Shaping a nanobody against a peptidyl-prolyl cis-trans isomerase

The nanobody covered a patch of a peptidyl-prolyl cis-trans isomerase where strands, loops and a little helix present a mixture of aromatic and polar side chains. All structures and effects on binding described here were computed, not measured.

Target sequence: MKKVFLTTALILASSHLFANTMVDMKTSMGNIEIELFDDKAPVSAKNFENYIKSNFYSGTIFHRVIPGFMVQGGGLDANMIEKATKAPIVNEANNGLKNNRGTLAMARTSNPNSATSQFFINVADNNFLNRSNMDAGYAVFGKVTKGMEIVDKIVNAPTGNYGMHQNVPKQLIKIISVQIKSNK

Starting nanobody: EVQLVESGGGLVQPGGSLRLSCAASGFTISSYQMSWVRQAPGKGLEWIGRIDKDGDTNYNPSLESLVTISRDNSKNTLYLQMNSLRAEDTATYYCARDDDSDSSMLAAMAYWGQGTTVTVSS

Numbering runs sequentially along each chain, without an antibody scheme. At the start, the binder's CDR3 loop made the central contacts, supported by CDR2 and framework residues. Each step altered the parent sequence, meaning the best design so far.

The first step combined R50T, D99G and L106F. Binder Arg50 had formed a salt bridge with target Asp135, Asp99 had grazed target Ser110, and Leu106 had rested against target Met70, Gln72, Phe120 and Tyr138. The variant ranked lower and was dropped. It could not be placed reliably, so the lost charge pair, a looser loop and the bulkier ring all remained possible causes.

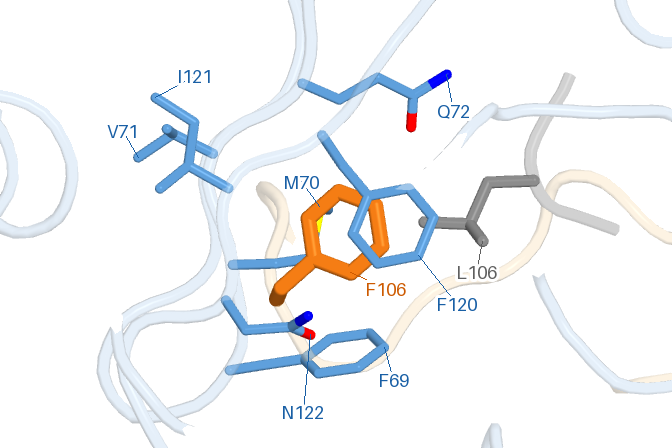
L106F near target Phe69, Met70 and Phe120, overlaid on the earlier pose, with the old side chain gray, the new one orange and target residues blue. In every panel, a dashed line is a polar contact in that particular model; only those that persist from model to model count as bonds in the text.

Next came A107W and A110Q. Binder Ala107 had shared a backbone hydrogen bond with target Arg108 and touched Thr109 and Ser110, while Ala110 had only brushed target Arg64 and Gln166. Predicted affinity fell, and the parent sequence stayed. No dependable pose emerged, though tryptophan may have been too large for so close an approach.

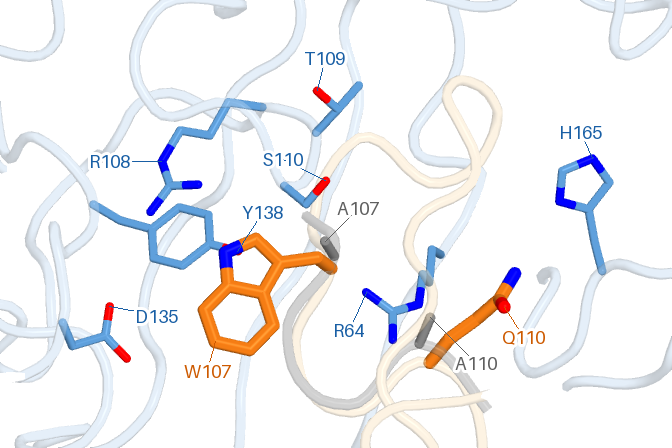
A107W and A110Q beside target Arg64, Arg108 and Ser110.

M105Y and L106N replaced binder Met105, which had touched target Gln118, and Leu106, which had occupied the hydrophobic patch around target Met70 and Phe120. The predicted effect was positive, and both swaps entered the parent sequence. Tyr105 lay against target Arg108, Thr109 and Gln118 and hydrogen-bonded to the Ser114 backbone. Asn106 bonded to target Arg64, while binder Ala107 took over the hydrophobic patch. A ring with a polar tip probably suited this site, although the two swaps were not separated.

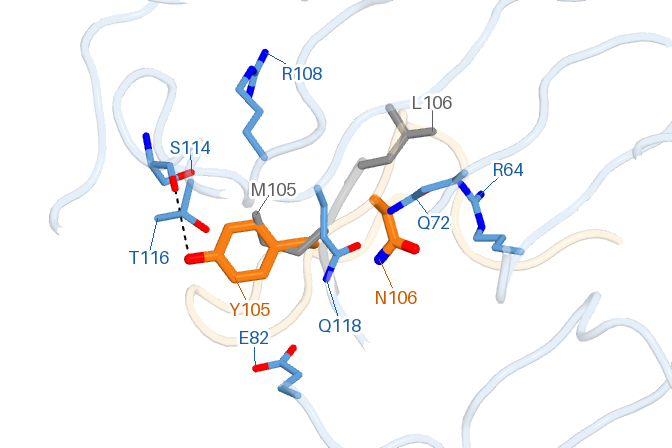
M105Y and L106N among target Arg64, Arg108, Ser114 and Gln118.

Y105E and N106L then exchanged that tyrosine and the asparagine bonded to target Arg64. This was a poorer predicted binder and was set aside. Leu106 regained its original contacts, but Glu105 did not reach target Thr109 or Ser114, suggesting that the leucine could not make up for the contacts surrendered.

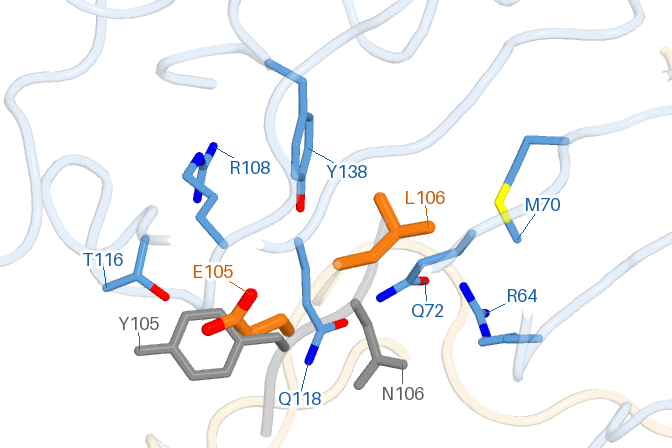
Y105E and N106L with target Arg64, Met70 and Gln118.

S103D and N106Y changed binder Ser103, at the fringe of target Glu82 and Thr109, and Asn106, the partner of target Arg64. The design ranked lower and was discarded. Its pose was uncertain, but a second tyrosine might have competed with binder Tyr105 for space.

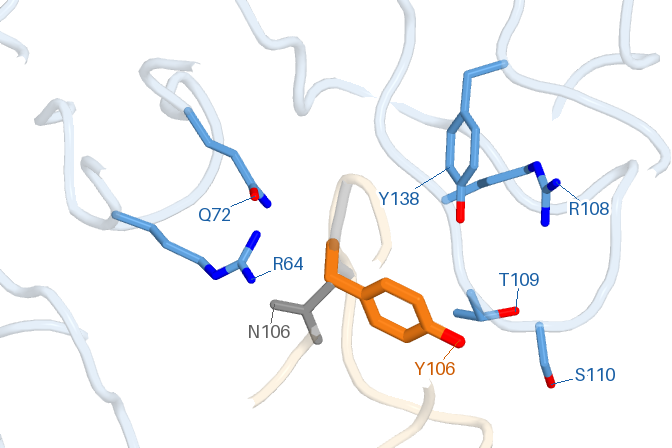
N106Y near target Arg64, Gln72 and Arg108.

The following step paired Y105L with M109P. Binder Tyr105 had lain along target Arg108, and Met109 had touched target Phe69 and Phe128 while its backbone bonded to Arg64. Predicted affinity fell sharply, and neither swap was kept. There was no trustworthy pose to inspect. Proline constrains the backbone and may have disturbed that bond, while leucine lacks tyrosine's hydroxyl.

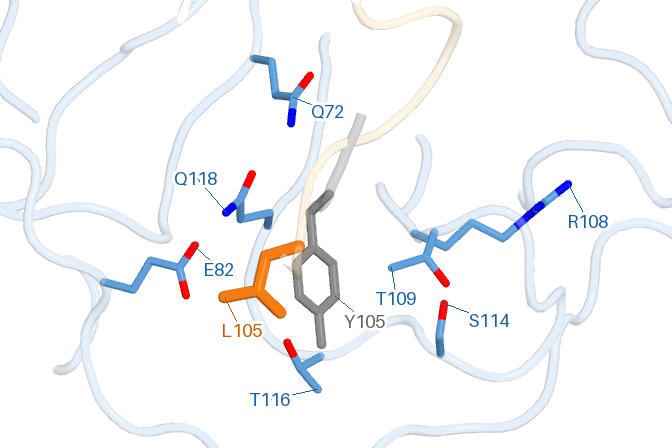
Y105L beside target Arg108, Ser114 and Gln118.

D102I, Y105F and A108L came together. Binder Asp102 had skimmed target Thr109 and Ser110, Tyr105 had bonded to target Ser114, and Ala108 had sat against target Tyr138. The predicted effect was strongly negative, leaving the parent sequence in place. With no reliable structure, contacts could not explain the loss.

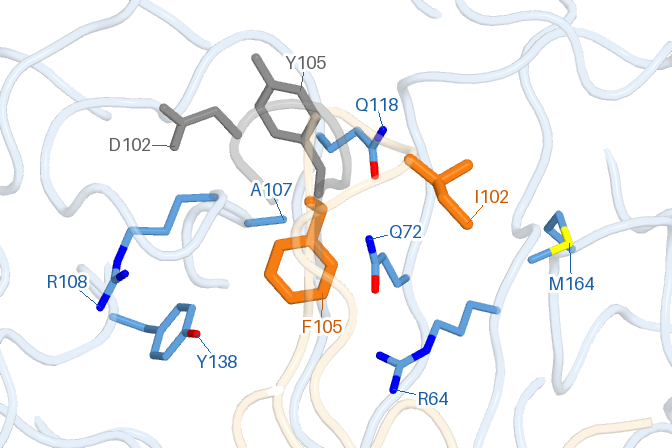
Y105F and D102I with target Gln72, Arg108 and Gln118.

Another step introduced S103D, A108I and M109F. Binder Ser103 had been peripheral, Ala108 had met target Tyr138, and Met109 had leaned on target Phe69 and Phe128. Predicted affinity rose, and all three were carried forward. Ile108 reached target Phe128 and Leu129 as well as Tyr138, Phe109 kept the methionine's partners, and Asp103 stayed at the edge. Fuller packing against this largely aromatic surface was the likeliest reason.

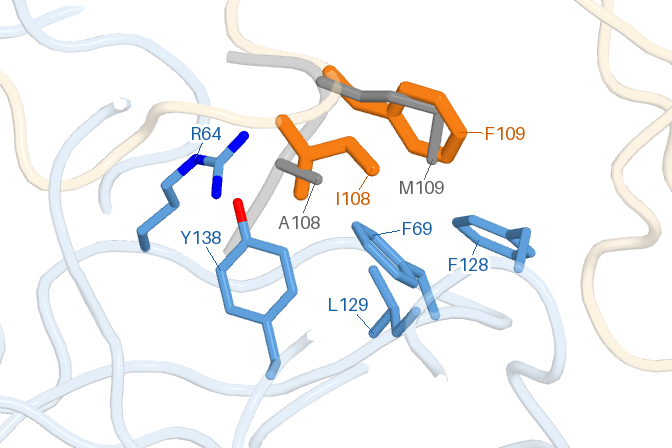
A108I and M109F against target Phe69, Phe128, Leu129 and Tyr138.

F109V and Y111K replaced two binder rings, Phe109 on target Phe69 and Phe128, and Tyr111 on target Gln166. The variant ranked far lower and was abandoned. It had no convincing pose, but valine was plausibly too short to span both phenylalanines, and the lysine may also have contributed.

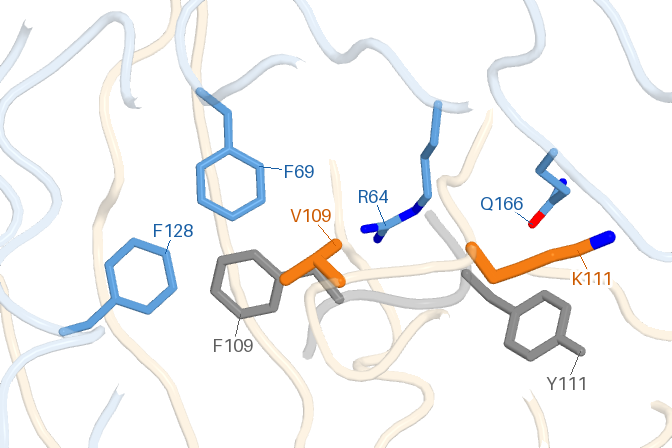
F109V and Y111K near target Phe69, Phe128 and Gln166.

S101E and Y105F altered binder Ser101, loosely touching target Thr109 and Ser110, and Tyr105, now bonded to target Ser114 and Thr116. Predicted affinity was essentially unchanged, so the parent sequence stood. Glu101 remained marginal, Phe105 moved to target Met164 and His165, and binder Asn106 settled against target Arg108. The hydroxyl may have held the ring in place, with rearrangement offsetting its loss.

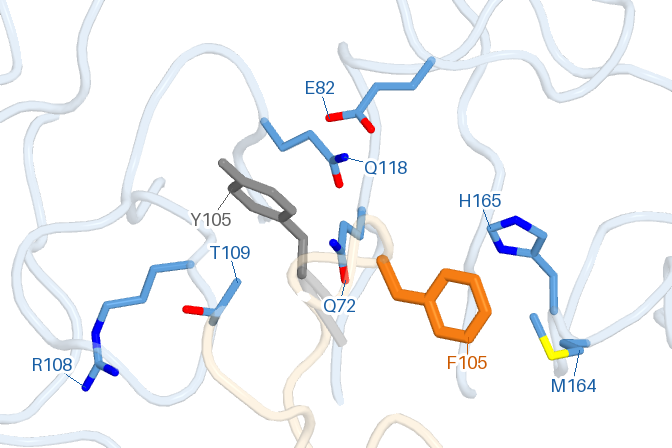
Y105F with target Arg108, Gln118, Met164 and His165.

Q33R and N106E involved binder Gln33 in CDR1, which had no stable contact, and Asn106, which had touched target Arg64 and bonded to Gln72. The result was a better predicted binder and became the parent sequence. Arg33 formed a salt bridge with target Asp135, while Glu106 formed one with target Arg64 and hydrogen-bonded to His63 and His165. Complementary charge at either site could explain the gain.

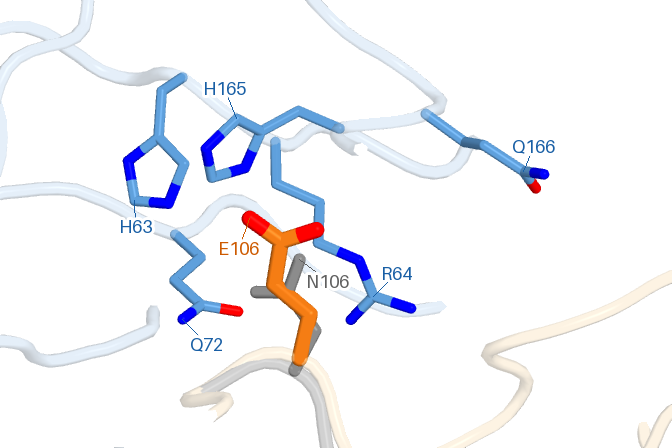
N106E among target His63, Arg64 and His165.

R33S and S101G followed. Binder Arg33 had paired with target Asp135, and Ser101 had bonded through its backbone to target Ser110. Predicted affinity was lower, and the swaps were rejected. The pose shifted, Ser33 found no lasting partner, and Gly101 kept only part of the bonding to target Ser110. This fitted a useful role for the salt bridge, though glycine's flexibility could also have mattered.

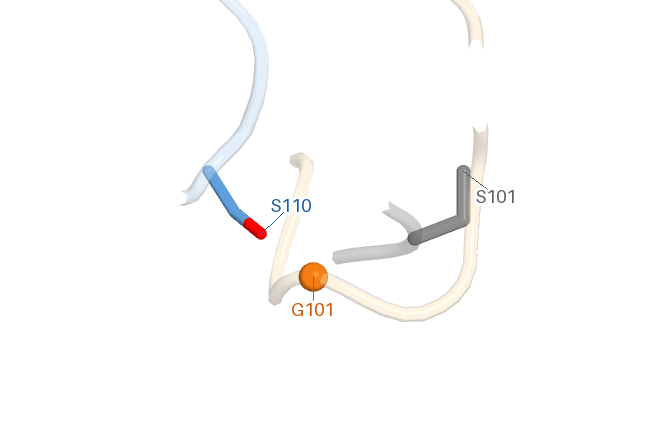
S101G beside target Ser110.

Y105Q and E106Y replaced binder Tyr105, against target Arg108, Thr109 and Gln118, and Glu106, paired with target Arg64. The design ranked higher and was adopted. In a shifted pose, Tyr106 took over the former tyrosine's site and also touched target Ala107, while Gln105 met target His165. Tyr106 had earlier ranked lower next to Tyr105, so the site perhaps had room for only one ring, although other binder positions had also changed since then.

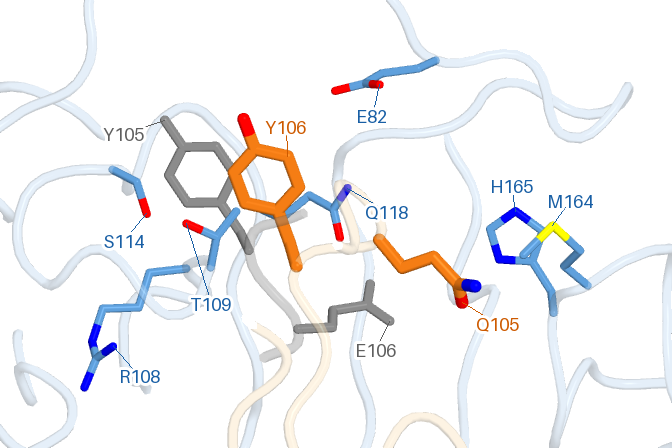
E106Y and Y105Q near target Arg108, Gln118 and His165, with the old binder overlaid on the new pose.

Q105E and Y106L revisited the binder residues resting on target His165 and in the site around target Arg108, respectively. This much poorer predicted binder was not retained. Glu105 left target His165 and only grazed Thr109, while Leu106 kept target Arg108 and Gln118 but lost Gln72, Ala107 and Thr109. Thinner contact at both positions probably accounted for the drop.

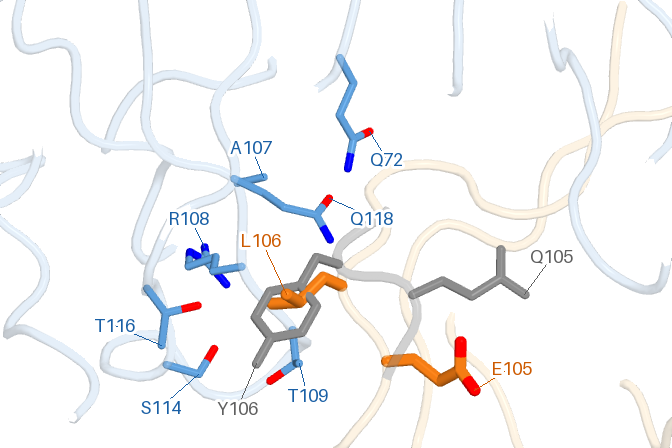
Y106L and Q105E with target Gln72, Arg108, Thr109 and Gln118.

A107K and I108L changed binder Ala107, against target Arg64, and Ile108, against target Phe69, Leu129 and Tyr138. Predicted affinity fell steeply, and the parent sequence was kept. Lys107 made only glancing contacts, although Leu108 added target Met70 and Phe120. A long, positive side chain near the target's arginines may have been unfavorable, but leucine could not be cleared, since both variants carrying it at 108 ranked far lower.

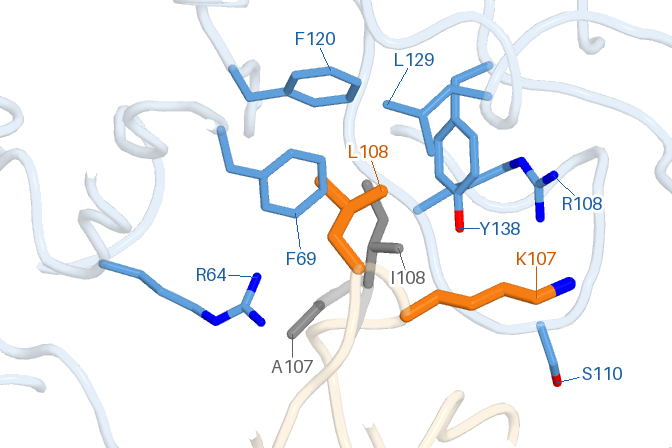
I108L and A107K among target Arg64, Phe69, Arg108 and Phe120.

The best design overall came from the Y105Q and E106Y step. It ranked far higher than the start, had a confidently predicted interface, and carried the net swaps Q33R, S103D, M105Q, L106Y, A108I and M109F.

Final nanobody: EVQLVESGGGLVQPGGSLRLSCAASGFTISSYRMSWVRQAPGKGLEWIGRIDKDGDTNYNPSLESLVTISRDNSKNTLYLQMNSLRAEDTATYYCARDDDSDDSQYAIFAYWGQGTTVTVSS

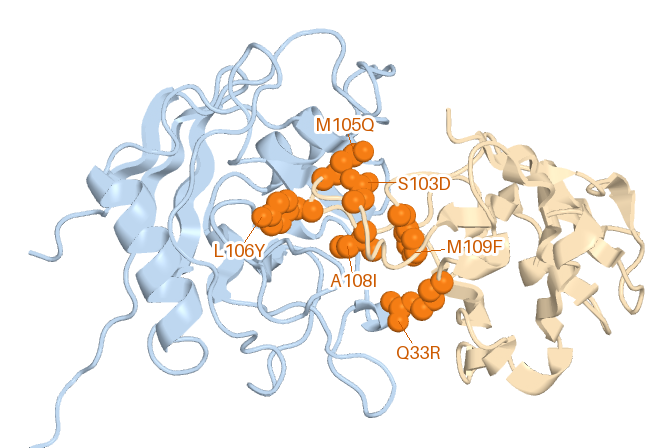
The whole final complex, with the target pale blue, the binder pale orange and side chains that differ from the start as orange spheres.

For this target, the predictions favored an interface centered on binder positions 105 to 109. They preferred a single tyrosine against target Arg108, Thr109 and Gln118, best supplied from 106 with glutamine at 105, then a small alanine at 107. Isoleucine at 108 and phenylalanine at 109 suited the hydrophobic surface of target Phe69, Phe128, Leu129 and Tyr138. Around this core, the predictions favored binder arginines at 33 and 50 facing target Asp135, while framework Leu45, Trp47 and Trp112 supplied contacts but were never varied. They disfavored bulky residues at 107, leucine at 108, proline or valine at 109, and glutamate at 105 paired with leucine at 106, though each of these cautions rests on swaps made in combination.